Researcher: The target is a PEPxxWA-CTERM sorting domain-containing protein from Sphingosinicellaceae, with the sequence: MKQLLPALALAAFAATSANAATLVVDLKDVPSYTYLGSAENVSMSFDLGAGAYVTGFAFSFTVTAFDPSWLSEISMMASNTSGTGGFFFTPAPGLDGPGTHSADGFADLVWYGLDFTTDADGLLWLDFFETYSDEANPDGLWNGTLTFTYTPGTPTGPVVPEPATWAMMIAGFGLVGASMRRRRVSLPVTAA

The starting minibinder is: QPKNRFFFFKVVKDPNGNLIIAGAVVIDDDDDDEDDEDELLDMLSKFLDMLDDDDEDDDEEEQ

The two are predicted to dock like this:
């Protein structure tokens, strides 16, 4: 029931390159149990340096959902500490059932507007969770490799401009007005 | 056939510390788009329900 390690800091130290570095995160039987924020779930942090700029996310995984949990419920959040930037990742959308699924891919976070910077503490957080909590224990399991591309946390003179790539995101199903009353969610969605 | 698709949801916190979904992205390995929008909306709804404070209480059944 307790995760094996409270924070698994396996991050490779950032390369000395002045431009881009990579963080390779090896996942070996990383469980996911329930909704985001639960202490049962695994949370990891990696020090990329203060103000590191996270720009790419490659993945090669095998995820397993244990009956009665579904593959489509398995999720991860990557974020900075303050919550000023981050994203949820769904590796197996639409696979509504237990089983094992493997895939690989890459997201250019800048292109999609998913890029962000770390805070003064330099930390990238990964949180592994489920969008629905079943009685399986654990509900899901991750294996594989997640690779983040980032500019190491060097003091930047100017503020790193947030890419204005919202037009490339699938956002705003006309939901902004409706979701304001549900309070904590605002969702600009743009088709195409 | 269902193939490799990946959903990403941009998240940020509001001033109260609640997570807000500020965008959604589908990365798909083909362009046949078999109702990706419907599945995206379904997944978005699940995330929004999860992020809704479960203590908001629409708990009409007596506790």
């Amino acid at each position: 029931m307790k995760q094996l390690l409270p924070a698994l800091a396996l991050a490779a130290f950032a390369a000395t390159s002045a431009n881009a570095a990579t963080l390779v995160v090896d996942l070996k039987d990383v469980p996911s149990y329930t909704y985001l924020g639960s202490a049962e779930n695994v949370s990891m942090s990696f020090d990329l340096g203060a103000g590191a700029y996270v720009t790419g996310f490659a993945f090669s995984f095998t995820v397993t959902a244990f009956d009665p949990s579904w593959l489509s419920e398995i999720s991860m959040m990557a974020s900075n500490t303050s919550g000023t930037g981050g994203f949820f990742f769904t590796p197996a959308p639409g696979l509504d059932g237990p089983g094992t699924h493997s895939a690989d891919g890459f997201a250019d976070l800048v292109w999609y507007g998913l890029d962000f910077t770390t805070d003064a503490d330099g930390l990238l957080w990964l949180d592994f969770f489920e969008t629905y909590s079943d009685e399986a224990n654990p509900d899901g399991l991750w294996n594989g490799t997640l690779t983040f591309t980032y500019t190491p946390g060097t003091p930047t003179g100017p503020v790193v401009p947030e890419p204005a790539t919202w037009a490339m995101m699938i956002a705003g199903f006309g939901l902004v007005g409706a979701s304001m009353r549900r309070r904590r969610v605002s969702l600009p969605v743009t088709a195409a | 056939q269902p193939k490799n698709r990946f959903f990403f949801f941009k998240v940020v916190k509001d001033p109260n510390g609640n997570l807000i979904i500020a965008g959604a992205v589908v990365i798909d390995d083909d362009d046949d788009d078999e109702d990706d929008e419907d599945e995206l909306l379904d997944m978005l709804s699940k995330f929004l329900d999860m992020l809704d404070d479960d203590d908001e209480d629409d708990d009409e059944e007596e506790q």

Modeller: All the structures and binding changes here are computed predictions, not observations.

Researcher: The first candidate has F8L and L48R. F8, on the binder's first strand, lies against target F57, F59, F87, F89, A107 and L114; helical L48 has no lasting contact.

Modeller: It ranks about the same, so the parent stays. L8 loses target F59 and A107 but keeps the rest, and R48 makes no stable contact. Leucine seems to cover enough of this hydrophobic patch.

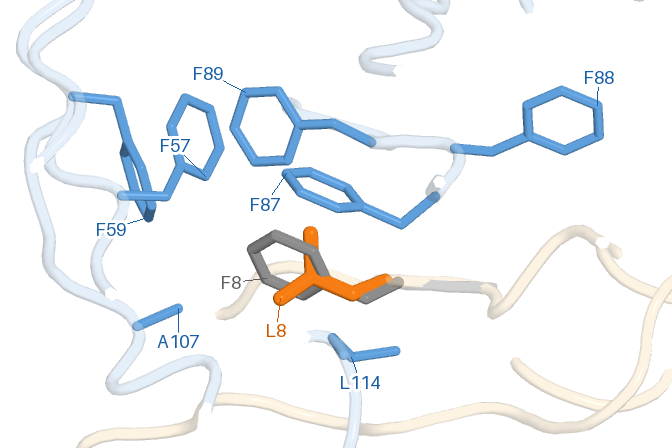
F8L near target F57, F59, F87 and F89, with the old side chain gray, the new one orange and target residues blue. Only one of the repeated predictions is pictured each time, with dashes for its possible hydrogen bonds; some don't hold up in repeat predictions, and the text doesn't count them.

Researcher: What about G23K and F47L? G23, on the second strand, has no regular partner, while helical F47 touches target S75, F88, F129 and T131.

Modeller: This is expected to be a stronger binder and becomes the parent. The binder shifts, K23 hydrogen-bonds to the target's Y112 backbone, and L47 keeps F88, F129 and T131. The added bond or the smaller side chain could be responsible.

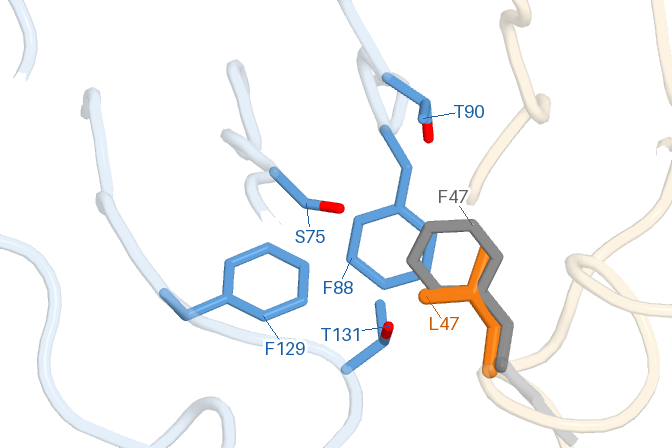
F47L beside target S75, F88, F129 and T131.

Researcher: Take F7M, F9M, V12E and M50L. F7 and F9 pair with the backbone of target T90 and F88, resting on P93 and F88 respectively. V12 grazes target G83 and T84; helical M50 contacts Y35, L36, F88 and F129.

Modeller: They are expected to reduce affinity sharply. The backbone pairing survives a shift in position and E12 remains marginal, but L50 reaches only target Y35 and T131. Weaker packing there, or losing the strand's aromatic rings, may explain it.

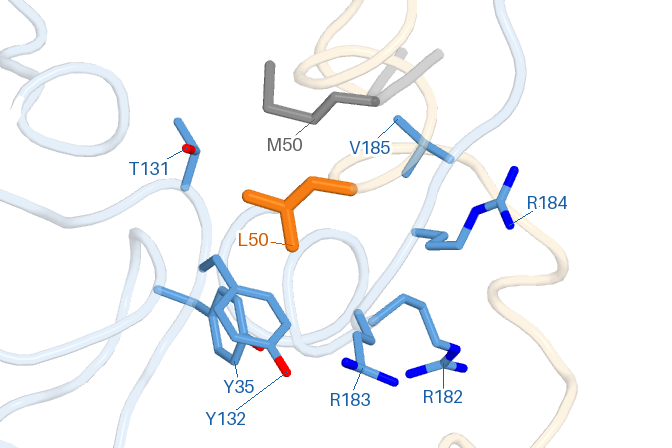
M50L with target Y35, T131 and Y132.

Researcher: And V12T, I27L, M50I and D54V? V12 and M50 sit as before, second-strand I27 touches target A107 and Y112, and helical D54 has no steady partner.

Modeller: The candidate ranks higher, and all four carry forward. T12 hydrogen-bonds to the target's T84 backbone, and L27 keeps the same neighbours. I50 meets target Y35, L36, F129 and T131, while V54 reaches L36. The new bond and extra hydrophobic cover plausibly help, though neither is isolated.

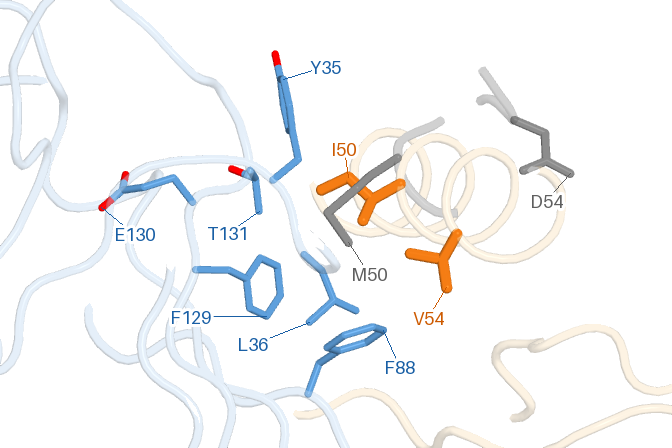
M50I and D54V near target Y35, L36, F129 and T131.

Researcher: Consider F6V, V11L, K13H and K23L. F6 nestles among target F59, F61, F89, P91 and A103. V11 pairs with target G86 and touches F87 and F88, while K13 and K23 bond to the S82 and Y112 backbones.

Modeller: That ranks far lower. The binder moves, V6 loses target A103, L11 trades F87 for M77, and both lysine hydrogen bonds disappear. Poorer filling and lost polar anchors could both contribute.

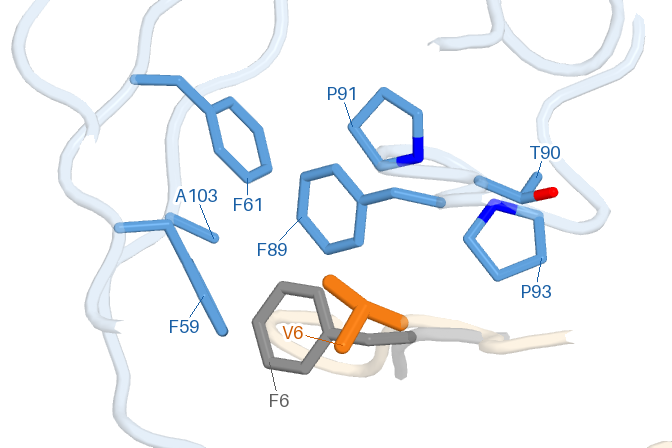
F6V among target F59, F61, F89, P91 and A103.

Researcher: How do E39D and L51Q fare? Both are helical: E39 brushes target G94, and L51 rests on target F88.

Modeller: The result is expected to be a much weaker binder. D39 still only brushes G94, but Q51 leaves F88, and the binder's I50 loses target L36. The likelier cause is a polar amide replacing leucine against an aromatic ring.

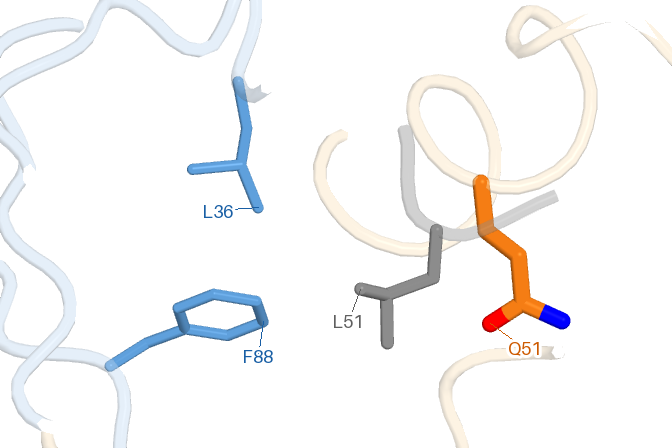
L51Q beside target L36 and F88.

Researcher: Another has F8M, L19I, L27F and L47K. F8 occupies its aromatic patch, and second-strand L19 touches target G83. L27 meets target A107 and Y112; L47 meets F88, F129 and T131.

Modeller: It falls far lower in the ranking. In a shifted arrangement, M8 loses target F59, I19 moves to F88, and F27 keeps its partners. K47 only skims target T131 and Y132, suggesting that a charge suits this hydrophobic site poorly.

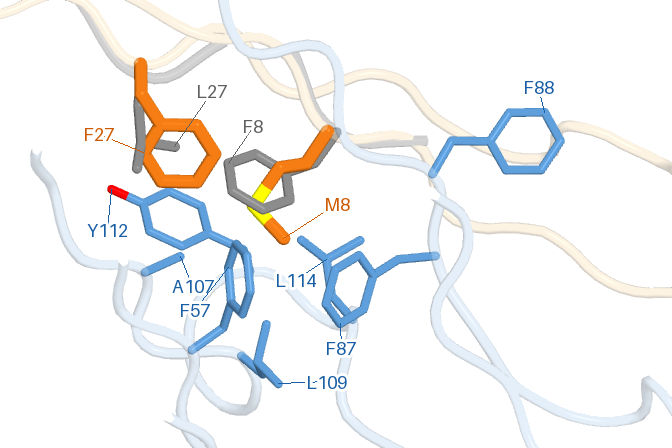
F8M and L27F near target F57, F87, A107, Y112 and L114.

Researcher: What of F8L, K13I, L27F and L47Q? Positions 8, 27 and 47 start from those same contacts, and K13 bonds to target S82.

Modeller: A large drop in affinity is expected. The binder shifts, I13 bonds to the target's G83 backbone instead, F27 adds A192, and Q47 abandons F88 and F129. F8L was tolerated earlier, so polarity at 47 is a better suspect, although L27F also recurs.

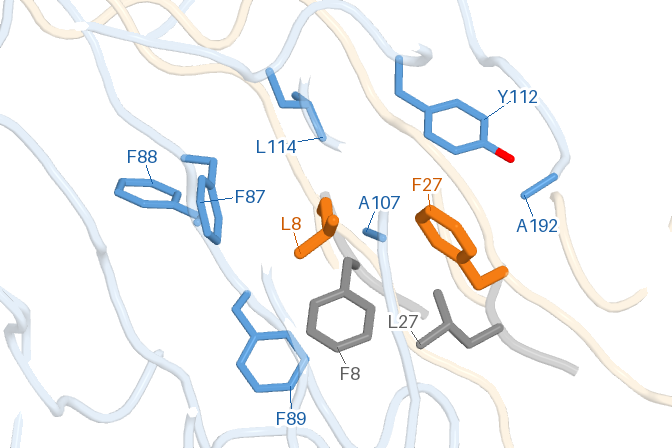
F8L and L27F near target F87, F89, Y112 and A192, with the old binder overlaid on the new pose.

Researcher: And D58A with E61A? Neither helix residue has a persistent target contact.

Modeller: The ranking is essentially unchanged, and the parent stays. Neither alanine engages the target, so these charges appear dispensable.

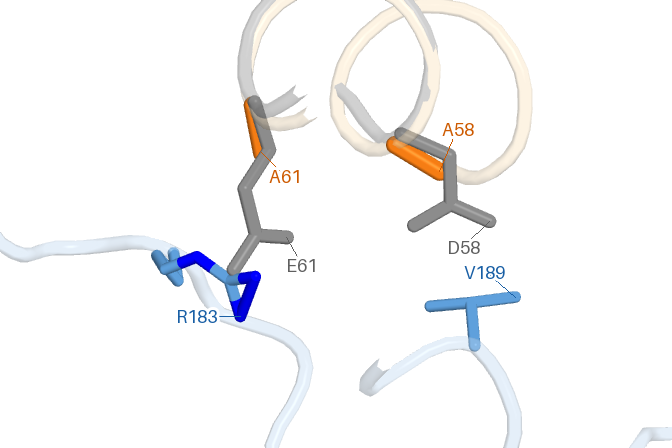
D58A and E61A with target R183 and V189, the old binder overlaid on the new pose.

Researcher: Take F6L, F7S, F9M and L51V. F6 fills the site around target F59 and F61, F7 covers target P93, and F9 and L51 share target F88.

Modeller: This is expected to be a far weaker binder. No reliable bound arrangement emerges, so its contacts cannot explain the result. Removing so much hydrophobic surface may be the cause.

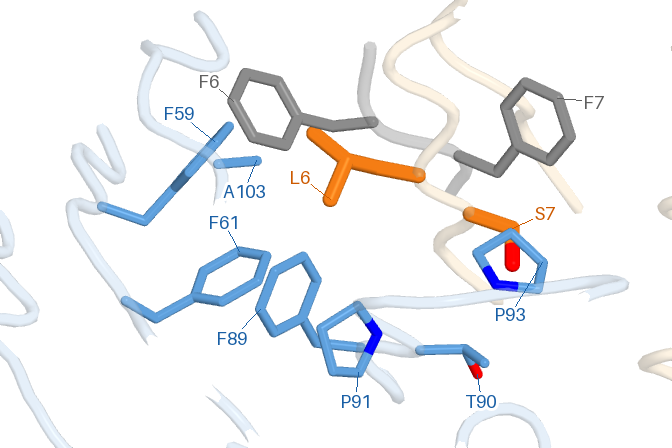
F6L and F7S near target F59, F61, F89 and P93.

Researcher: How about F6V, F8K, L47F and V54A? F6 and F8 share target F59 and F89, L47 meets target F88, F129 and T131, and V54 touches L36.

Modeller: It ranks much lower, and its placement is also uncertain. Burying K8 among phenylalanines would probably be costly, but the other mutations cannot be excluded.

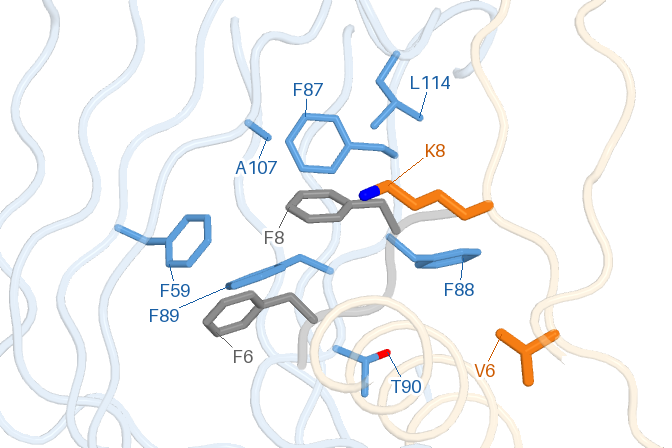
F8K and F6V near target F59, F87 and F89, with the candidate overlaid on the parent's pose.

Researcher: Along the helix, what about E39D, M43T, D55N and E61A? E39 grazes target G94, M43 touches target T131, and the others have no stable partners.

Modeller: Together they are expected to enhance affinity, giving a new parent. D39 settles against target G94 and T43 against T90, while N55 and A61 stay unengaged. Shorter side chains may fit better here, though credit cannot be assigned. D39's presence also strengthens the case against L51Q earlier.

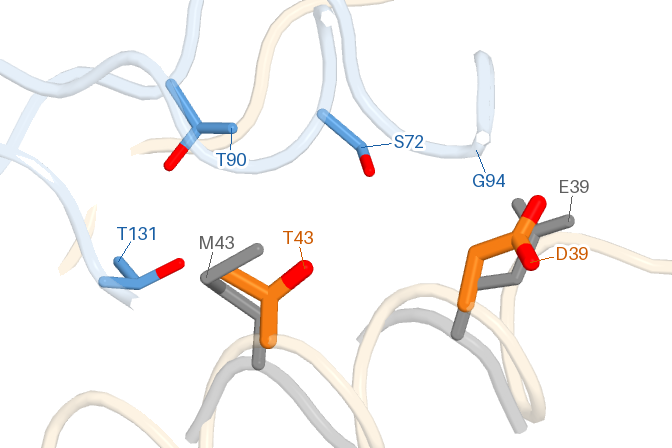
M43T and E39D near target T90, G94 and T131.

Researcher: And N4Q with D58A? Loop residue N4 touches target A103, while D58 has no regular contact.

Modeller: Predicted affinity holds about level, so neither is kept. Q4 still meets A103 and A58 remains unengaged, suggesting either amide serves at position 4.

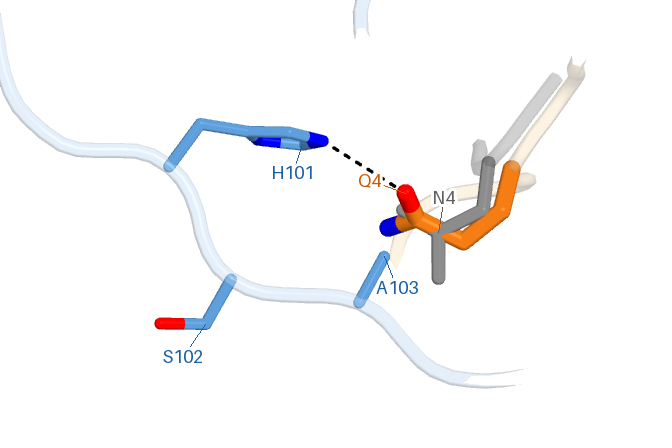
N4Q beside target H101, S102 and A103.

Researcher: What do F6N and L27I do? F6 contacts target F59, F61, F89, P91 and A103; L27 contacts target A107 and Y112.

Modeller: The candidate ranks lower. I27 keeps both partners, but N6 retains only F59 and F89, and the binder's F8 loses F59. A small polar side chain probably leaves this hydrophobic site underfilled.

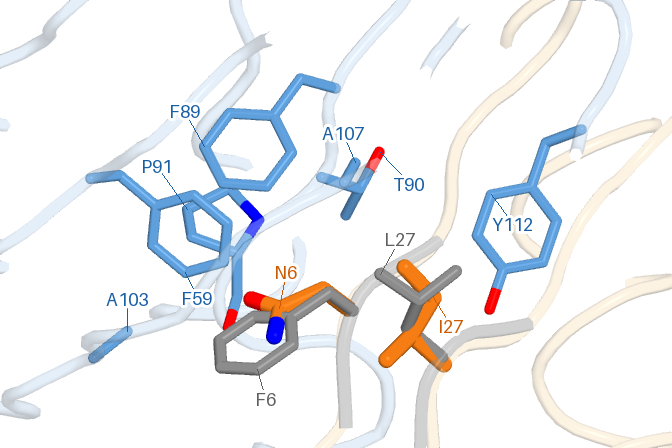
F6N and L27I near target F59, F89, A107 and Y112.

Researcher: Consider F6Y, F7W, K10E and I50K. F6 sits as before, F7 covers target P93, K10 bonds to the target's G113 backbone, and I50 touches target Y35, L36, F129 and T131.

Modeller: These are expected to reduce affinity greatly. The binder shifts, and although W7 keeps its contacts, Y6 holds only target F59 and F89, and K50 only Y35. E10 loses the bond, as its carboxylate cannot donate to a backbone carbonyl. Any of these losses could matter.

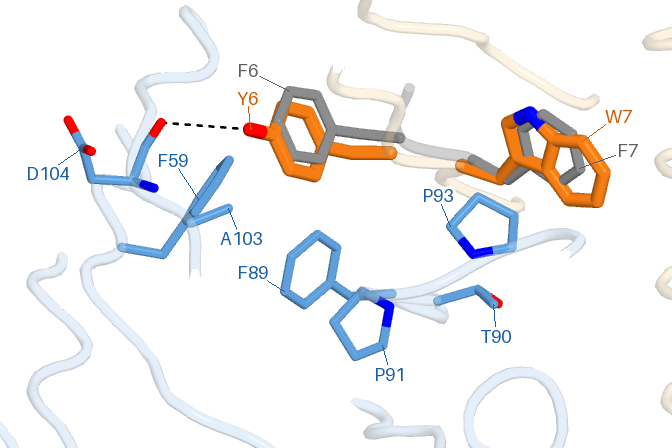
F6Y and F7W near target F59, F89 and P93, with the old binder overlaid on the new pose.

Researcher: How about K10F, K13R, L19A and L51V? The lysines bond to target G113 and S82, L19 touches target G83, and L51 touches F88.

Modeller: That is expected to be a much weaker binder. F10 leans on target L114 and V51 keeps F88, but R13 and A19 disengage. Losing both lysine bonds and the grip around target G83 is a plausible cause.

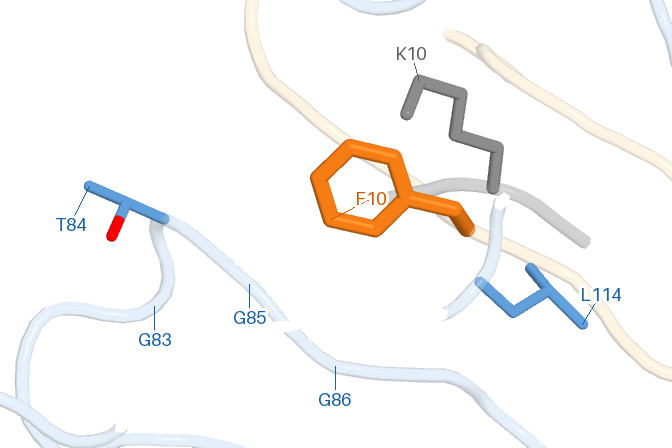
K10F near target G85, G86 and L114, with the old binder overlaid on the new pose.

Researcher: And F6L, K13R, V25L and L51Y? F6, K13 and L51 start as before, and second-strand V25 lies against target Y112 and L114.

Modeller: The ranking is far lower. The binder moves; R13 keeps the bond to target S82 and L25 keeps its partners, but L6 loses A103 and Y51 leaves F88. Side-chain shape, as well as hydrophobicity, seems to matter at 6 and 51.

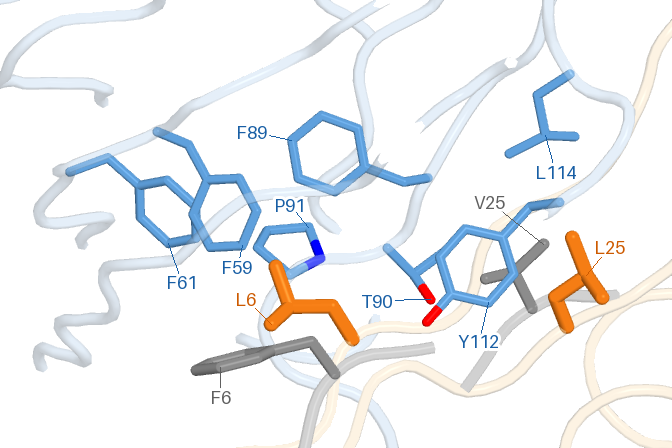
F6L and V25L near target F59, F61, Y112 and L114, with the old binder overlaid on the new pose.

Researcher: What about R5K, D32I, D39E and D49E? R5 bonds to the target's P93 backbone, D39 touches target G94, and loop D32 and helical D49 lack steady partners.

Modeller: It ranks about level, so the parent stays. After a shift, K5 rests on P93 without the bond, and E39 keeps G94 but nears the like-charged target D96. I32 and E49 stay unengaged. These edge positions appear forgiving.

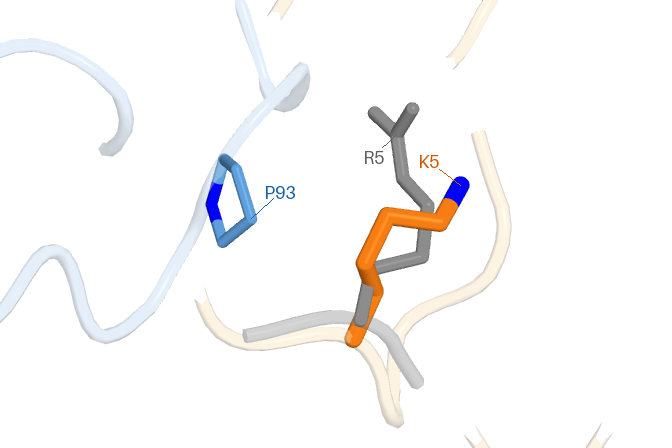
R5K beside target P93, with the old binder overlaid on the new pose.

Researcher: Which design comes out best?

Modeller: The one combining V12T, G23K, I27L, E39D, M43T, F47L, M50I, D54V, D55N and E61A. It ranks far higher than the start, with a confidently predicted interface: QPKNRFFFFKVTKDPNGNLIIAKAVVLDDDDDDEDDEDDLLDTLSKLLDILDDVNEDDDEAEQ

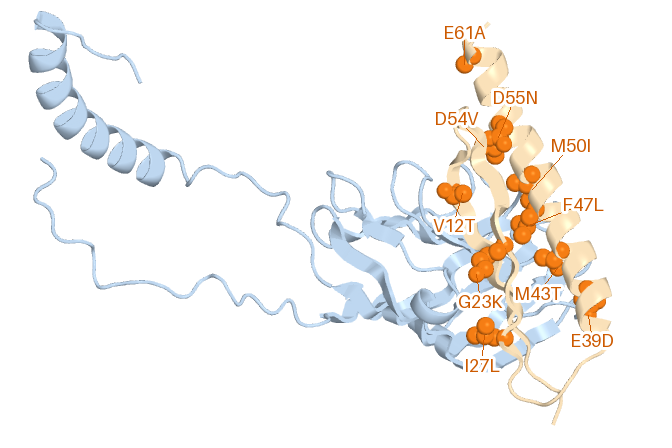
The final complex, target pale blue and binder pale orange, with side chains that differ from the start as orange spheres.

Researcher: What does this target want from a binder?

Modeller: The predictions favor a strand whose positions 7, 9 and 11 pair with the backbone of target T90, F88 and G86. Phenylalanine at 6 and phenylalanine or leucine at 8 cover the aromatic patch around target F59 and F89. The binder's K10, T12, K13 and K23 supply hydrogen bonds to the target backbone, while aliphatic residues at 25 and 27 meet target Y112.

On the helix, they favor leucine at 47 and 51 against target F88, and isoleucine at 50 against Y35, L36 and F129. They disfavor replacing F6 or L51, removing the lysine anchors, and putting polar or charged side chains at 8, 47 or 50, although that evidence comes from combined mutations. Positions without target contacts, such as 58 and 61, appear much freer.